The target is translation machinery-associated protein 16 from Pneumocystis, or possibly one domain of it.

Target sequence: MPKVLNLKKIQRKKGINSAHPKSRKAKQIQRSIDREDRIKKERKIREKRRDIQISRSIYFKSIVELENITKLNLDELNKLIERYIHRNDSKIKGSPCSDLHPRHSSKKEAFKQVFYNEQNEYKNGFHVPDLTDQKNVLALKNWTGNYNDLHTLKFIRVKKEDS

Its binding site is mostly helical, with a hydrophobic strip flanked by charged side chains and a loop. We begin with a minibinder of 91 residues.

Starting binder: NRRRERGLSREERRERRERRRRERREENRRQQIRTQIMYLYILMILLIEKIKKILKENGPDEEAEKIVDRFKRDVERKYEELEEEFERESQ

Co-folded model of the target and the binder:
């Protein structure tokens, strides 16, 4: 019995699984692209959080240096956090023309979003260098702003007081 | 063959690792410059706030306040220009 007569069946089976490599290979390629996009997006999020931590630490470094602070009590630290959160109030209260169009100014809306995000963070624990520890304040003053040395700083989360 | 590509690309992998190390060092230097610019900017803004407080305590001086406000605006504009430049280069 000739087994060669099954070539049409073999070609159809091979055509279904391997003769449509474009459809299945295209799906594999698309899944690989999607995974790489997800990894890239996650890296950008981590880098953004890192940038926020750096900029925030620079702000507090500048304050303790300019005002000759060696350490703060918790009340003083809360006041400083409020000062930080409100640092861009003048840019949020901009021109009255910005109130006429919901999408009028992307910069004003960006400052507003940062403000609301930081207020929300403060309710749950605002992430800052520990300025209540004198050794940590000294470490902050000696920090050069290099991310690779950020681990030498102690960070704490300070919840906003209800009263 | 994957093993041959691995063998042939061993030298390319080494070159890629060295290039990545150099790129990381360059990015770290660039980020440190950006951080120093941000630090200088924040110090200038804080100093401006102190000067405005001193001016209020000594009685209002409208001309002095206008000069300080103009300087603040110039500092803010320059910082925004530098930040935009850094963001363009990171793309």

The binder's first helix lays M38, Y39, I42, L43 and L46 along the target's helix from S55 to L66, while its second helix offers glutamates to target K91 and K107. All structures and outcomes here are computed, from an assessment of the predicted interface, rather than measured. Each candidate adds mutations to the incumbent, the best binder so far.

Problem: What happens when we make Q36G and I42L in the first helix?

Solution: The candidate is predicted to bind worse. Glycine loses the hydrogen bond from binder Q36 to the backbone of target T144. Isoleucine rests against target I58 and Y59, whereas leucine reaches only I58. Either loss could matter, and we keep the starting design.

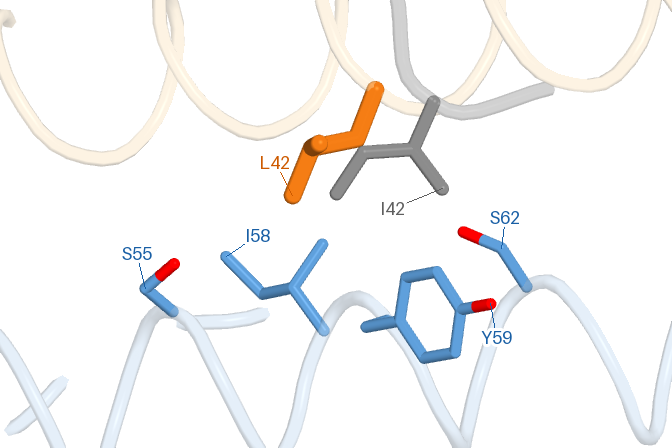
I42L beside target I58 and Y59, with the old side chain gray, the new one orange and target residues blue. Here and below, any dashes link polar atoms that lie close in one sampled model; the text goes by what most predictions agree on, which may be fewer bonds.

Problem: How does the first helix take two lysines, Y39K and E49K?

Solution: This is expected to be a far weaker binder, and we set it aside. In the incumbent, Y39 lies against target I58 and K61 and hydrogen-bonds to target E65, while E49 pairs with target R83. The candidate cannot be placed reliably on the target, so its new contacts are unknown.

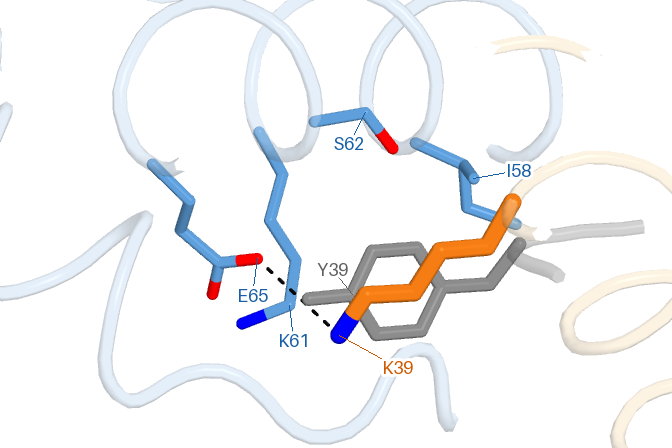
Y39K with target I58, K61 and E65.

Problem: What about the neighboring mutations I42V and L43K?

Solution: The candidate comes out ahead in the prediction and becomes the incumbent. The smaller valine still meets target I58 and Y59. Lysine keeps leucine's contact with target S62 and adds a salt bridge to target E65. That charge pair plausibly outweighs a lost hydrogen bond from binder K50 to the backbone of target L66, though neither mutation is tested alone.

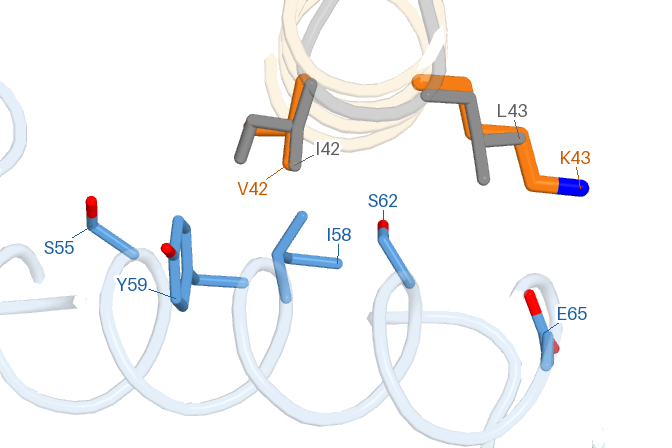
I42V and L43K with target I58, Y59, S62 and E65.

Problem: What do larger side chains do in T35K and L46W?

Solution: Predicted binding is about the same, so the incumbent stays. Binder position 35 keeps target I58 but trades G145 for I54. Tryptophan gives up leucine's contacts with target S62 and I63, keeps L66, and hydrogen-bonds to target E67. The binder shifts and loses its links to target D51 and T144, so gains and losses may cancel.

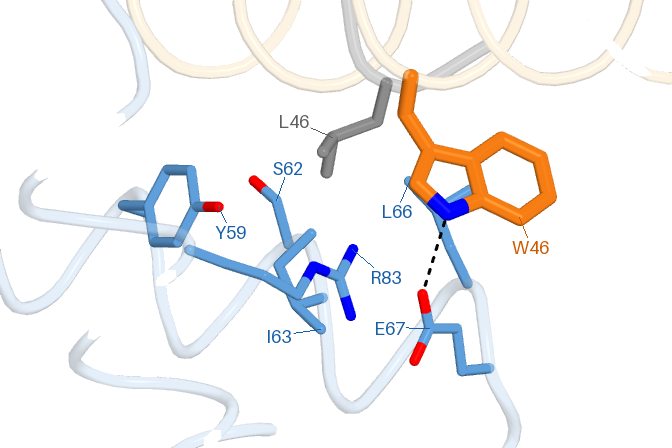
L46W with target S62, I63, L66 and E67.

Problem: Suppose we replace a glutamate in each helix, with E27A and E80Y?

Solution: The prediction is roughly level, and neither is kept. Alanine removes a negative charge near target E47. Tyrosine exchanges a salt bridge to target K107 for packing against target K91 and F111, perhaps an even trade.

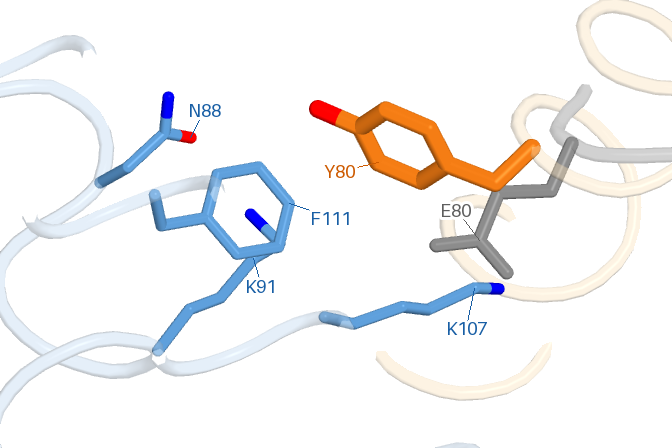
E80Y with target K91, K107 and F111.

Problem: Which way do M38I and E76R move the design?

Solution: The pair is computed to be unfavorable and is dropped. Methionine sits against target S55 and I58, which isoleucine only grazes, and binder Y39 loses its packing against target E65. On the second helix, arginine brings a positive charge close to target K91. Looser packing and repulsion are both plausible causes.

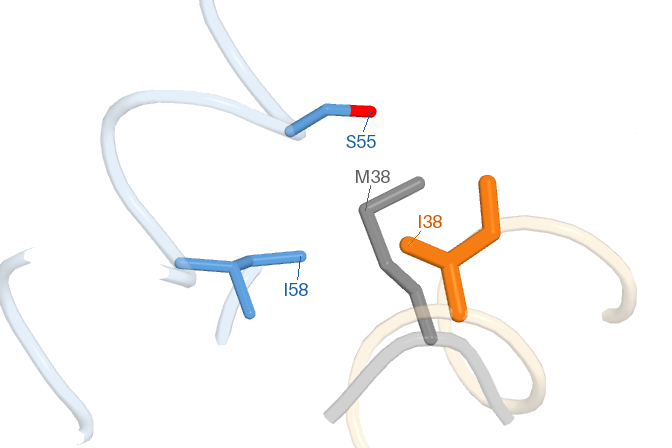
M38I with target S55 and I58.

Problem: What if two positive charges go, through R34M and K50Y?

Solution: Binding is expected to change little, and the incumbent stands. Methionine loses arginine's salt bridge to target D51, and tyrosine loses lysine's faint contact with target L66. Binder Y39 also stops packing against target E65. The contacts do not explain why these losses cost so little.

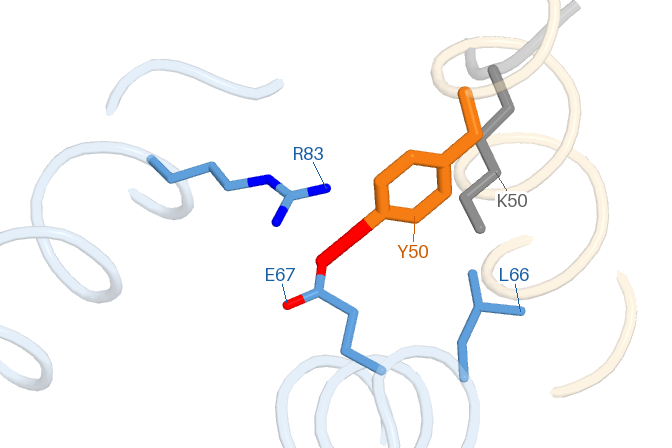
K50Y with target L66, E67 and R83.

Problem: How do two phenylalanines, Y41F and L46F, fare?

Solution: They come out behind in the prediction and are discarded. Binder position 41 loses a glancing contact with target K91. F46 adds target Y59 to leucine's partners S62, I63 and L66, but binder Y39 loses packing against target E65. That loss was tolerated in the previous candidate, so the cause remains unclear.

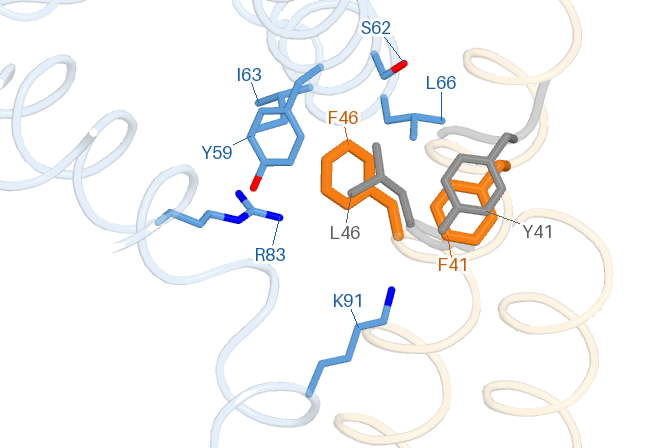
L46F and Y41F with target Y59, S62, I63, L66 and K91.

Problem: What should we expect from K50R and E85I?

Solution: The computed result is essentially a tie, so we keep the incumbent. Where lysine only brushes target L66, arginine hydrogen-bonds to its backbone. Binder position 85 has no lasting target contact either way. An added hydrogen bond need not improve a design.

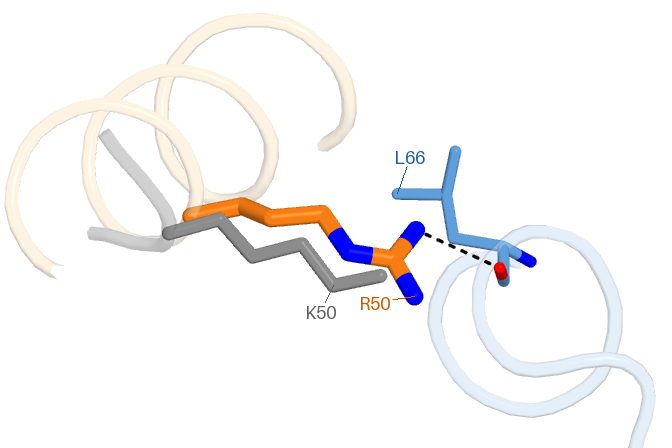
K50R with target L66.

Problem: Do the conservative mutations M38L and E76D make a difference?

Solution: The candidate is predicted to bind better, and both are carried forward. Leucine meets target S55 and I58 as methionine does, and aspartate, like glutamate, only skims target K91. These unchanged contacts do not explain the gain, although less flexible side chains may cost less to hold in place.

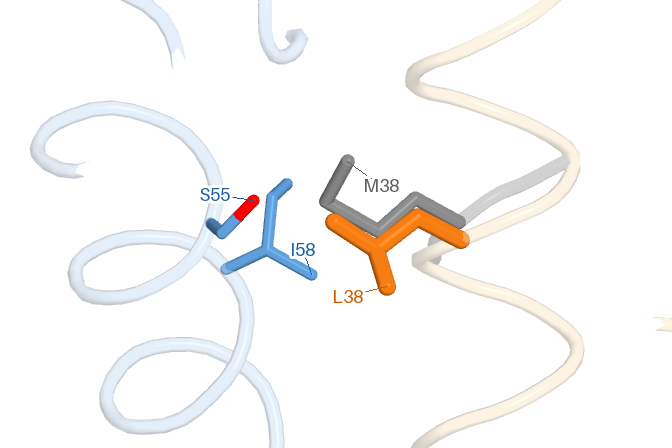
M38L with target S55 and I58.

Problem: What happens when E49K is paired with Q31V?

Solution: The pair is computed to be about neutral and is not adopted. Binder position 31 moves from target Y147 to R50, and lysine loses the salt bridge to target R83. A new bridge from binder E27 to target R50 may compensate. This points toward Y39K as the trouble in the earlier lysine pair, though the backgrounds differ.

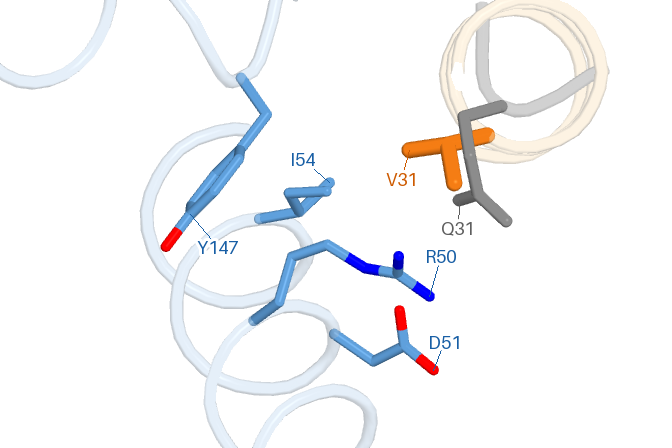
Q31V with target R50 and Y147.

Problem: And at the same positions, how about Q31Y and E49D?

Solution: Predicted binding hardly moves, leaving the incumbent in place. Tyrosine keeps glutamine's contact with target Y147 and adds a hydrogen bond to target D51. Aspartate, perhaps too short, loses target R83, and binder E84 loses its bridge to target K107.

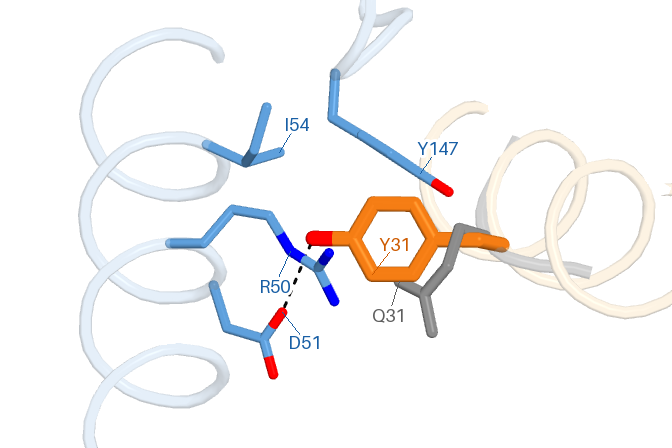
Q31Y with target D51 and Y147.

Problem: Where do Q32N and Y39H leave us?

Solution: They come out about even in the prediction, and neither is retained. Asparagine settles against target N146, which glutamine only grazes. Histidine preserves tyrosine's packing against target I58 and K61 and its hydrogen bond to target E65, suggesting that another polar ring can serve here. At the target's loop, binder T35 gains a hydrogen bond as binder Q36 loses one.

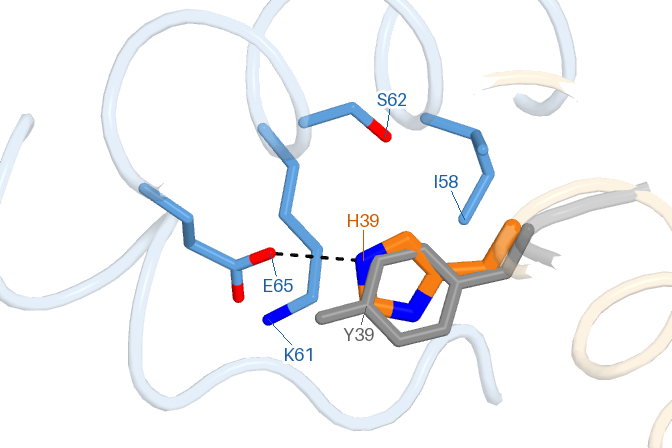
Y39H with target I58, K61 and E65.

Problem: What follows from R34E together with L46M?

Solution: The candidate is predicted to bind far worse and is rejected. Methionine keeps leucine's partners and adds target Y59, but the salt bridges to target D51 and R83 both disappear. Since each has been lost before without harm, their joint loss or repulsion between the new glutamate and target D51 may be responsible. We cannot rule out methionine either.

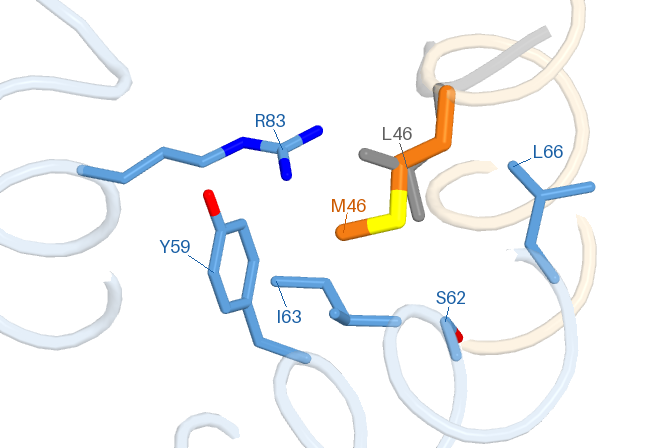
L46M with target Y59, S62, I63 and L66.

Problem: How does the design respond to Q31L and L47I?

Solution: It is expected to be a stronger binder and becomes the incumbent. Binder position 31 leaves target Y147 to lie against target R50 and I54, while position 47 still only brushes target L66. Binder T35 also reaches target I54, and binder E27 pairs with target R43. These gains plausibly outweigh a lost hydrogen bond from binder N28 to target Y147 and the approach of binder R34 to the like-charged target R50.

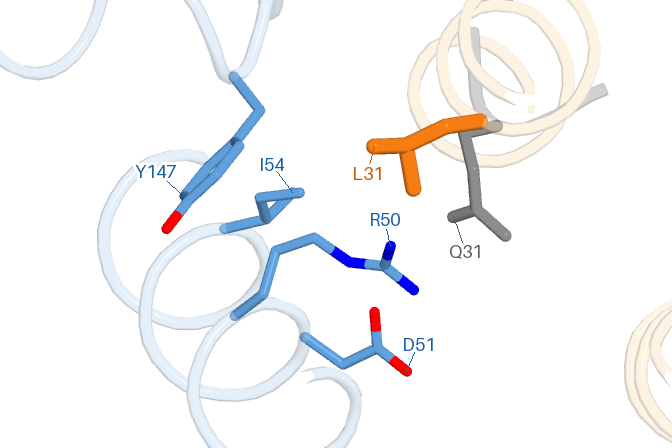
Q31L with target R50, I54 and Y147.

That candidate is the best overall and is predicted to bind far better than the start. It carries Q31L, M38L, I42V, L43K, L47I and E76D.

Final binder: NRRRERGLSREERRERRERRRRERREENRRLQIRTQILYLYVKMILIIEKIKKILKENGPDEEAEKIVDRFKRDVDRKYEELEEEFERESQ

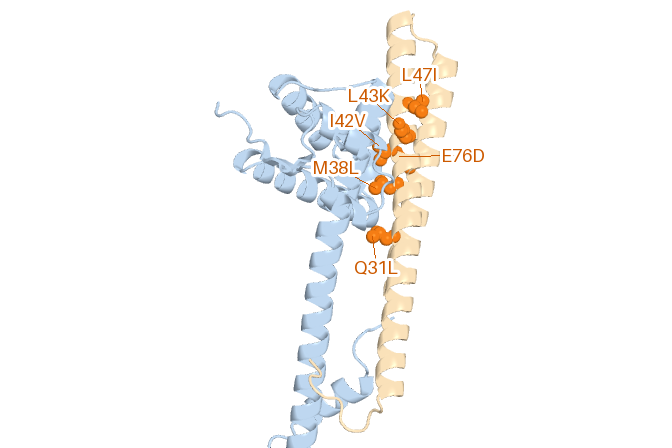
The final complex, with the target pale blue, the binder pale orange and side chains that differ from the start as orange spheres.

So what does this target want? The predictions favor modest aliphatic side chains at binder positions 31, 38, 42 and 46, covering target I54, I58, Y59, I63 and L66. Shape seems to matter, since the favored design has valine at 42 and leucine at the other three. Binder position 39 suits a ring that can hydrogen-bond to target E65, while binder T35 and Q36 hold the target's loop.

Around this strip, the predictions favor complementary charges: binder K43 and R34 facing target E65 and D51, and binder E27, E49, D76 and E80 facing target R43, R83, K91 and K107. Several of these bridges appear individually dispensable. With the caution that every mutation came in a pair, the predictions argue against giving the binder lysine at 39, glutamate at 34, arginine at 76 or glycine at 36, and show no benefit from extra bulk at 46.